A nanobody against the bacterial protease Prp

The site before us mixes greasy side chains with acidic ones, spread over a helix, a loop and neighbouring strands. A binder has to cover the nonpolar patches while finding partners for any carboxylates and backbone groups it takes away from water. Our target is Prp, a ribosomal-processing cysteine protease, and our binder is a nanobody. All the structures and effects we discuss come from computer prediction, and none from measurement.

Here is the target: MIRIATNGLTACQITGHAGYAPKGSDIVCAAVTGIWIGLGFSLEAHSDCLIDVKEIDDGYTMTISHPDASSDLLMKAFITSVSVIADSYPKHIKVITS

And here is the starting nanobody: QVQLQESGGGLVQAGGSLRLSCAASGTDFIILRMGWYRQAPGKERELVAGITSRGSAIYADSVKSRFTISRDNAKNTVYLQMNSLKPEDTAVYYCAALVFDEVFRLYWGQGTQVTVSS

Backbone model:
């Protein structure tokens, strides 16, 4: 199961694996990975915030400092996008907002 | 793999100027935003300035109007022009870059010493 934890605006963490299909054929993992990559490049293109990314045991954390209106909107868009995937594959993805 | 190499540090008297440079080298990567951080003895590493690949910059309040960050995307190099230097600016200065090479990763240089004497 992929677990996505977020405070809504300035931090998110992705851990685990979807376990939907074998590596290389897992469309659930590919969807989440694409949305994650899209977030990072969208922040670079459209926001002046600072981004810190750290590897952890089973995934990554992304932390935003000096947030702006663009980073707030992009984080909301990210959460919306992964929540849509979690709704379609509830056995494989969970989104936790704190 | 990305390597960051800082240069331009040294000893300067208060009121003086220094220009730091940091060049990124390596293959098969995309460099996003870059920045400068500093760490004085016994203190935590702190932001000095950051700059996006679009050239938009942010600064710590303590260095605003005195320091200017810039970058040359063709050379993968970031610069820090430090003017009106104070003894409080004495620290090791570190270059940082957010890089994508299948994953996002924050890379750090080895640091360059800046010493401002009164």
């Amino acid at each position: 199961m992929i677990r996505i934890a977020t405070n809504g605006l300035t931090a998110c963490q992705i851990t685990g694996h979807a376990g939907y299909a074998p590596k290389g054929s897992d469309i659930v993992c590919a969807a989440v990975t694409g949305i994650w990559i899209g977030l990072g490049f969208s922040l670079e293109a459209h926001s002046d915030c600072l981004i810190d990314v750290k590897e952890i045991d089973d995934g990554y954390t992304m932390t935003i400092s000096h947030p702006d209106a663009s980073s707030d909107l992009l984080m909301k868009a990210f959460i919306t996008s992964v929540s849509v995937i979690a709704d379609s594959y509830p056995k494989h993805i969970k989104v936790i907002t704190s | 793999q990305v390597q960051l190499q800082e240069s331009g540090g040294g000893l300067v008297q208060a009121g003086g100027s220094l220009r730091l440079s940091c060049a990124a080298s390596g293959t098969d990567f995309i460099i996003l935003r870059m920045g400068w951080y500093r760490q004085a003895p016994g203190k935590e590493r702190e932001l000095v300035a950051g700059i996006t690949s679009r050239g938009s910059a942010i600064y710590a309040d303590s260095v605003k109007s005195r320091f200017t960050i810039s970058r040359d995307n063709a050379k993968n190099t970031v610069y820090l022009q430090m003017n009106s230097l104070k003894p409080e600016d004495t620290a090791v200065y570190y270059c940082a870059a957010l890089v994508f090479d299948e994953v996002f990763r924050l890379y750090w240089g080895q640091g360059t010493q800046v010493t401002v004497s009164s």

We number each chain sequentially, without an antibody numbering scheme. At the start, the binder's CDR1 lies against the target's helix at Phe41 and Glu44. CDR2 reaches from Glu44 across the loop at Asp48 to Leu50 and His66. CDR3 covers the target's Trp36, Ile37 and Phe41 and extends to the strand around Val53. Each variant is made from the best design so far, which we call the working design.

Variant 1. The binder bearing serine in place of Arg33, glycine in place of Ser53 and alanine in place of Leu98 is predicted to fall far below the starting design. Arg33 made a salt bridge with the target's Glu44 and hydrogen bonds to nearby backbone, Ser53 also bonded to Glu44, and Leu98 rested on the target's Ile51. No reliable pose emerges, so we cannot describe new contacts. Trimming all three probably removes too much support.

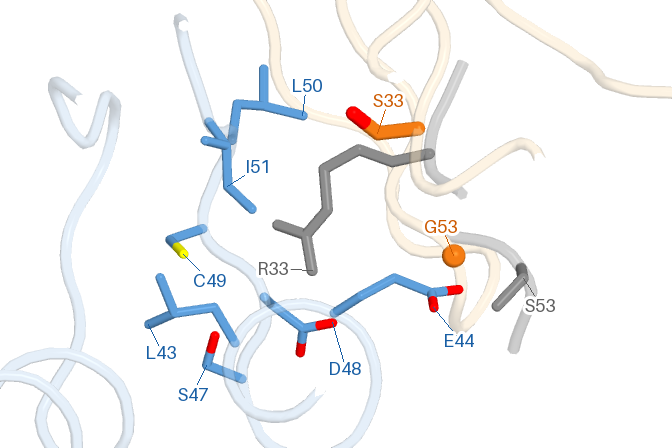
Serine in place of Arg33 and glycine in place of Ser53 near the target's Glu44, Ser47 and Ile51, with old side chains gray, new ones orange and target residues blue. Throughout, dashed lines are the polar contacts of just the one model drawn; the discussion ignores those that don't recur across predictions.

Variant 2. Now we assess asparagine in place of Arg33, alone, and the binder is predicted to outperform the starting design. Arginine's salt bridge and backbone bonds disappear. The asparagine instead lies against the target's Leu50 and hydrogen-bonds to the backbone of Ile51, while the binder's Phe104 picks up the target's Met62. A compact amide may simply fit this strand better, although some contacts elsewhere are lost. This becomes the working design.

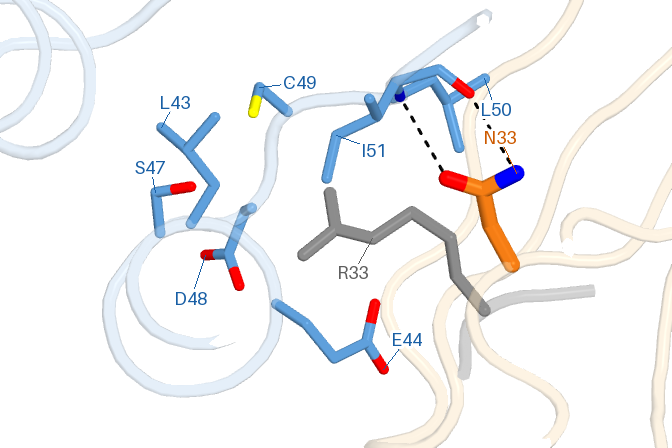
Asparagine in place of Arg33, with the target's Glu44, Leu50 and Ile51.

Variant 3. If you put asparagine in place of Ser53, lysine in place of Arg54 and tyrosine in place of Ile58, predicted binding goes down. Asn53 still hydrogen-bonds to the target's Glu44, but the bond from its own backbone is gone. Lys54 gives up the salt bridge to the target's Asp48 and bonds to the backbone of Ala45 instead of Glu44 and Ser47. Tyr58 adds a bond to the Asp48 backbone, which seemingly cannot make up for those losses. We keep the working design.

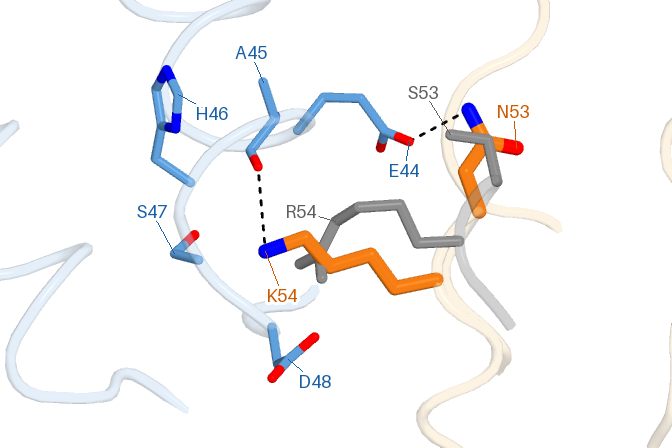
Lysine in place of Arg54 and asparagine in place of Ser53, beside the target's Glu44 through Asp48.

Variant 4. The predicted outcome of lysine in place of Gly50, lysine in place of Arg54 and phenylalanine in place of Leu106 is a less stable complex. Lys50 settles on the target's Leu50, while the binder's Asn33 loses its contact there, so the two may compete for space. Lys54 keeps the salt bridge to the target's Asp48 this time, but lacks arginine's backbone bonds. Phe106, like the leucine, only grazes the target. None of these is carried forward.

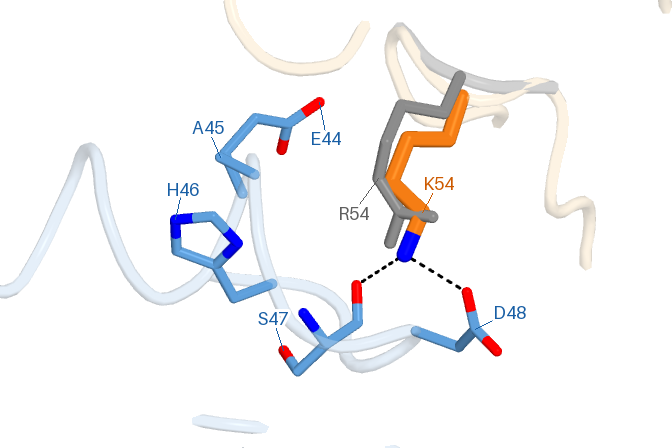
Lysine in place of Arg54, with the target's Glu44, Ala45, Ser47 and Asp48.

Variant 5. The binder with phenylalanine in place of Leu32, serine in place of Arg54 and tryptophan in place of Phe100 is predicted to do far worse than the working design. Both larger rings meet the same residues of the target's helix as their predecessors. The visible loss is at Ser54, which hardly reaches the target's Asp48 and makes none of arginine's bonds. Arg54 looks valuable, then, though we have not changed it alone.

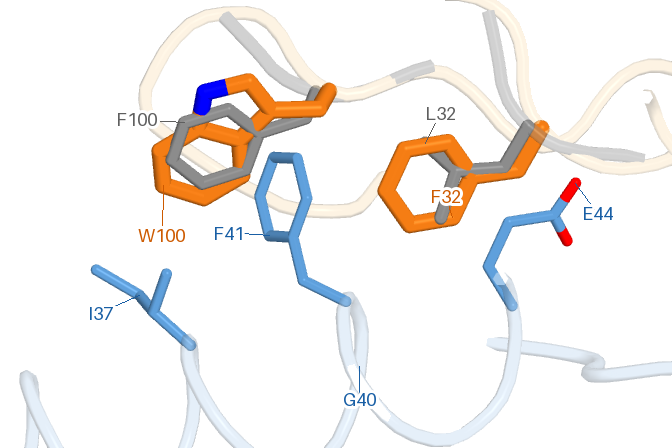
Phenylalanine in place of Leu32 and tryptophan in place of Phe100, near the target's Ile37, Phe41 and Glu44.

Variant 6. We assess tyrosine in place of Thr52, leucine in place of Val103 and tyrosine in place of Arg105, and the prediction falls far short of the working design. Thr52 sat just at the edge of the target's loop, Val103 touched its Tyr60, and Arg105 paired with its Glu55. The variant has no dependable placement. Crowding at the loop and the loss of a charge pair are both plausible causes.

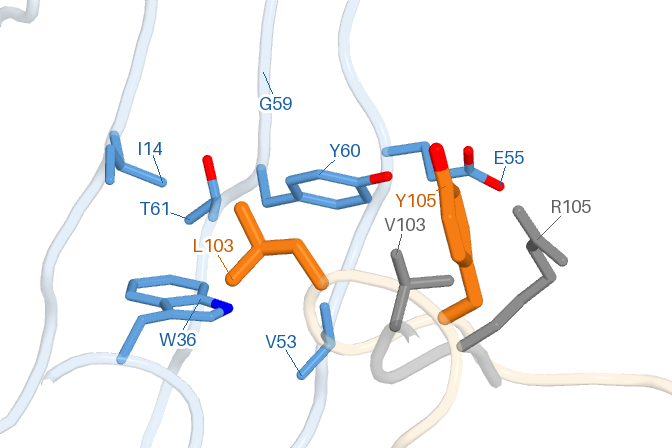
Leucine in place of Val103 and tyrosine in place of Arg105, laid onto the earlier design's pose near the target's Glu55 and Tyr60.

Variant 7. Put lysine in place of Leu32, aspartate in place of Glu102 and tyrosine in place of Leu106, and expected binding drops sharply. You might look for a salt bridge from Lys32 to the target's Glu44, but it only lies against Glu44 and Phe41, as leucine did. Asp102 stays peripheral, and Tyr106 gains contact with the target's Asp52. Elsewhere, the binder's Ser53 and Arg54 each lose a backbone bond with Glu44, and Phe104 leaves the target's Met62. The charged lysine may unsettle the fit along the helix.

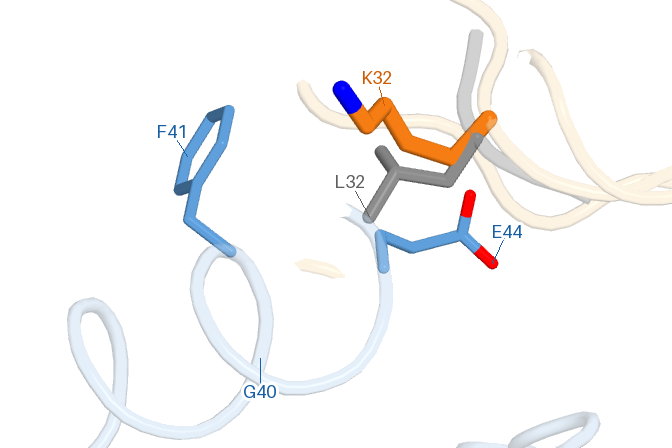
Lysine in place of Leu32, with the target's Gly40, Phe41 and Glu44.

Variant 8. With tyrosine in place of Asn33, lysine in place of Phe100 and lysine in place of Arg105, the computed outcome is a strongly destabilized complex. There is no trustworthy pose to inspect. Asn33 had bonded to the target's strand, Phe100 had covered its Ile37 and Phe41, and Arg105 had paired with its Glu55. A charge on that greasy patch is a likely cost, as is a bulky ring where a small amide sat.

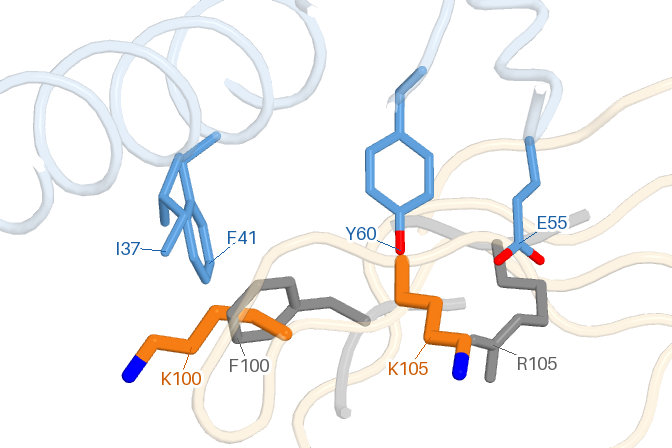
Lysine in place of both Phe100 and Arg105, with the target's Ile37, Phe41, Glu55 and Tyr60.

Variant 9. The binder bearing alanine in place of Ser56, histidine in place of Ile58 and tyrosine in place of Phe100 is predicted to outperform the working design. Ala56 stays against the target's Asp48, and Tyr100 keeps a ring on its Ile37 and Phe41. His58 preserves the packing on the target's Leu50 and His66 and adds a hydrogen bond to the Asp48 backbone. That bond may help, but Tyr58 made one too in variant 3, so it guarantees nothing. We carry all three substitutions forward.

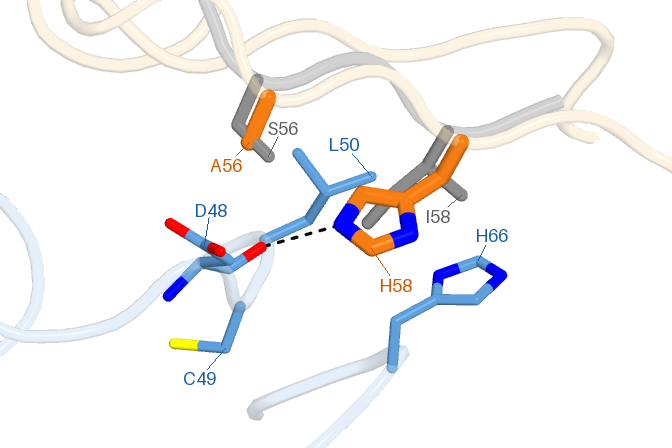
Histidine in place of Ile58 and alanine in place of Ser56, beside the target's Asp48, Leu50 and His66.

Variant 10. We assess tyrosine in place of Gly50, glycine in place of Tyr100 and tyrosine in place of Arg105, and the binder is predicted to underperform the working design badly. No convincing pose is found. Glycine leaves no side chain to cover the target's Ile37 and Phe41, and Tyr105 has no charge to offer its Glu55. Tyr50 may also be too large for the space beside the target's Leu50.

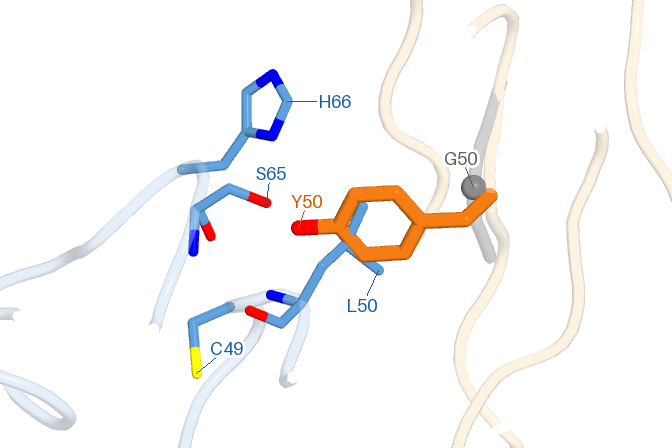
Tyrosine in place of Gly50, laid onto the earlier design's pose near the target's Leu50 and His66.

Variant 11. If you put methionine in place of Leu98, serine in place of Asp101 and arginine in place of Leu106, predicted binding goes up. Met98 keeps the contacts with the target's Ile51 and Val53 and adds Asp52. Where Leu106 only brushed the strand, arginine forms a salt bridge with the target's Asp52 and a hydrogen bond to the Ile51 backbone. Ser101, like the aspartate, makes no lasting contact. A fuller grip on the strand is the likely explanation, though we cannot divide the credit. All three join the working design.

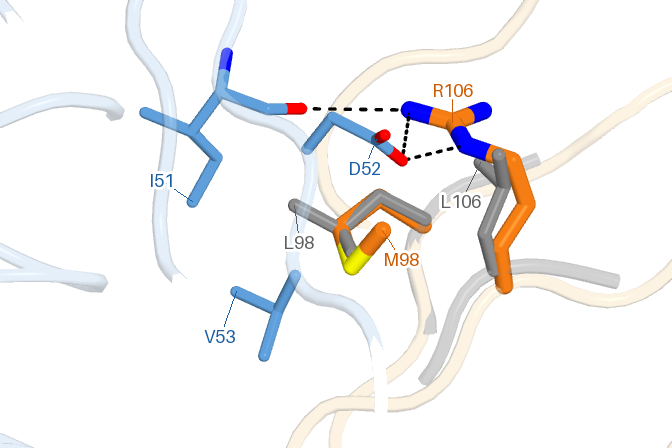
Methionine in place of Leu98 and arginine in place of Leu106, along the target's Ile51, Asp52 and Val53.

Variant 12. The modelled outcome of arginine in place of Asn33, tryptophan in place of Tyr100 and tyrosine in place of Phe104 is a much less stable complex. The pose is too uncertain to read. Phe104 had nestled among the target's Trp36, Ile37, Gly40, Phe41, Val53 and Met62, where a hydroxyl might find neither room nor a partner. But the variant also undoes the favorable substitution at 33 and enlarges the ring at 100, so the cause stays open.

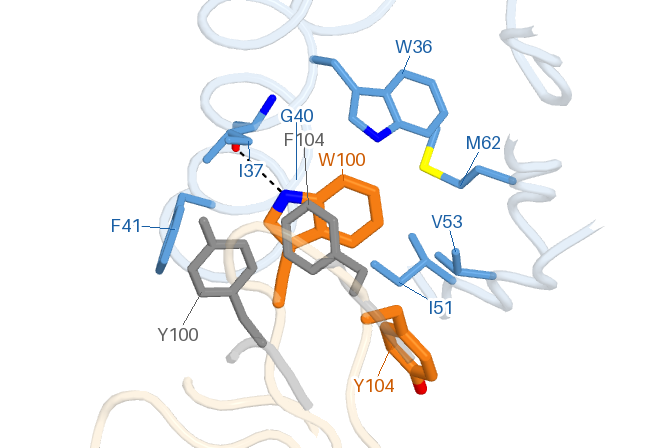
Tyrosine in place of Phe104 and tryptophan in place of Tyr100, among the target's Trp36, Ile37, Phe41, Val53 and Met62.

Variant 13. The binder carrying tyrosine in place of Ile30, serine in place of His58 and arginine in place of Val103 is predicted to underperform the working design. Tyr30 stays on the target's Phe41 and gains a hydrogen bond to Glu44, while Arg103 gains a salt bridge to the target's Glu55. Ser58, however, keeps only the target's His66, losing Leu50 and the Asp48 backbone. That loss may outweigh the new polar contacts.

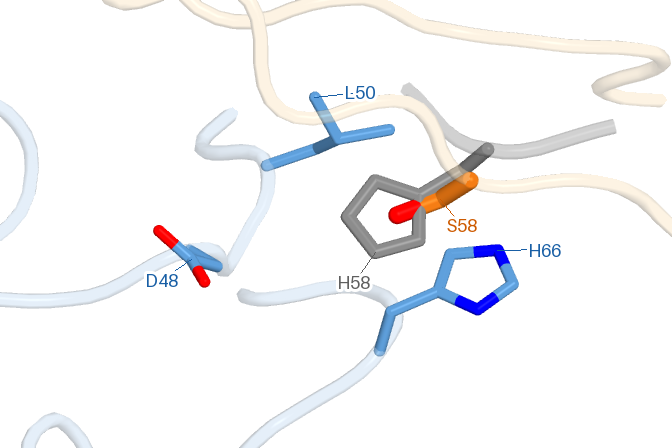
Serine in place of His58, with the target's Asp48, Leu50 and His66.

Variant 14. We assess aspartate in place of Leu32, on its own, and the binder is predicted to do far worse than the working design. Leucine lay against the target's Glu44, and with aspartate no reliable pose remains. This one substitution is enough for the whole drop. Presumably it both removes nonpolar packing and brings one carboxylate up against another.

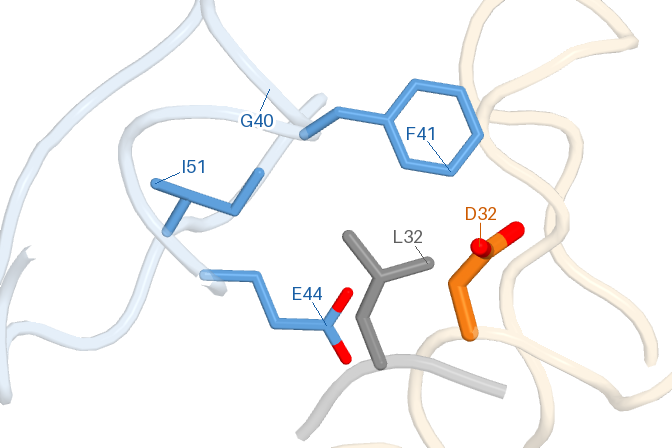
Aspartate in place of Leu32, near the target's Phe41 and Glu44.

Variant 15. Put arginine in place of Ile30, glutamate in place of Leu32 and glycine in place of Asn33, and predicted binding falls steeply. Arg30 still touches the target's Phe41. Glu32 lies against Phe41 and Glu44, with its negative charge close to that of Glu44, which supports the repulsion we just suspected. Gly33 bonds to the target's Glu44 through its backbone but gives up Leu50 and Ile51. The binder's Ser53 and Phe104 lose contacts as well.

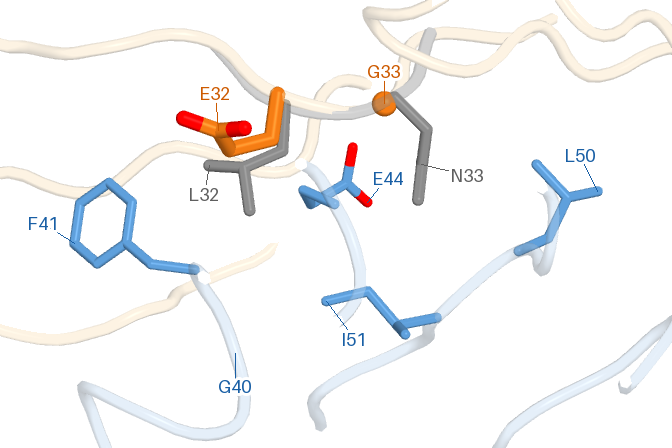
Glutamate in place of Leu32 and glycine in place of Asn33, with the target's Phe41, Glu44, Leu50 and Ile51.

Variant 16. With valine in place of Asn33, serine in place of His58 and arginine in place of Met98, the predicted outcome is a greatly weakened complex. We get no credible pose. Valine's side chain cannot make asparagine's bond to the target's Ile51 backbone, and serine offers less cover for its Leu50. Arginine brings a charge to where methionine met the target's nonpolar Ile51 and Val53. Any of these could contribute.

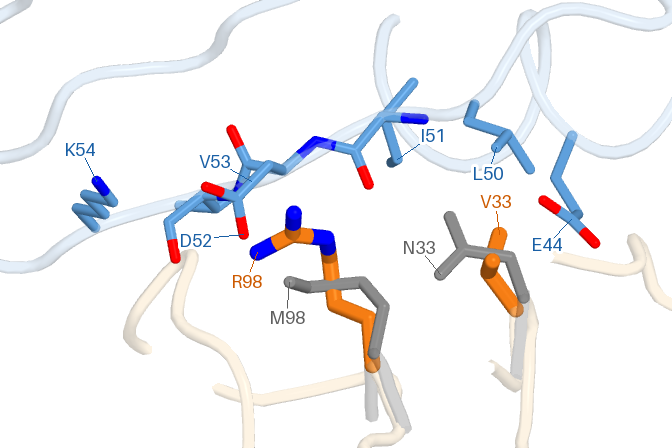
Arginine in place of Met98 and valine in place of Asn33, laid onto the earlier design's pose along the target's Leu50 through Val53.

The best design overall is therefore variant 11, which carries Asn33, Ala56, His58, Met98, Tyr100, Ser101 and Arg106. It is predicted to bind far better than the starting nanobody, and its interface is modelled with confidence.

Here is its sequence: QVQLQESGGGLVQAGGSLRLSCAASGTDFIILNMGWYRQAPGKERELVAGITSRGAAHYADSVKSRFTISRDNAKNTVYLQMNSLKPEDTAVYYCAAMVYSEVFRRYWGQGTQVTVSS

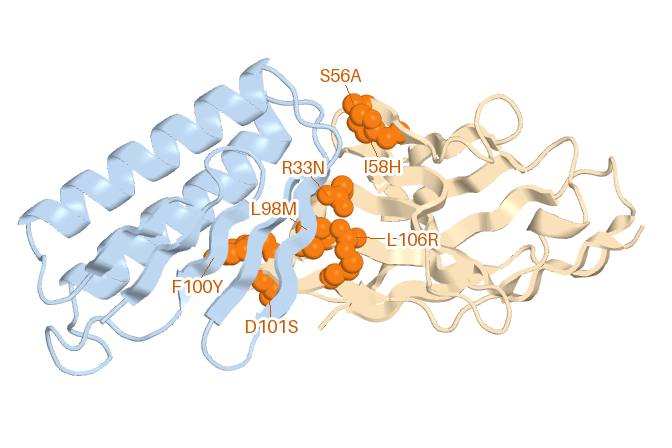
The whole final complex, with the target pale blue, the binder pale orange and the side chains that differ from the start as orange spheres.

So what does this target want? On its helix, the predictions favor nonpolar cover: the binder's Phe104 in the patch from the target's Trp36 to Met62, tyrosine or phenylalanine at 100 over the target's Ile37 and Phe41, and the binder's Ile30 and Leu32 alongside. On its strand, they favor a small amide at binder position 33 for the Ile51 backbone, a flexible nonpolar chain at 98, and arginine at 106 for the target's Asp52. Around its loop, they favor the binder's Ser53 at Glu44, Arg54 at Asp48, and His58 across Leu50 and His66.

Above all, the predictions argue against an acid at binder position 32, next to the target's Glu44. They also discourage stripping the ring from 100, replacing Arg54, shrinking 58 and adding bulk at 50 or 52. Those warnings are softer, because only the asparagine at 33 and the aspartate at 32 are tested alone.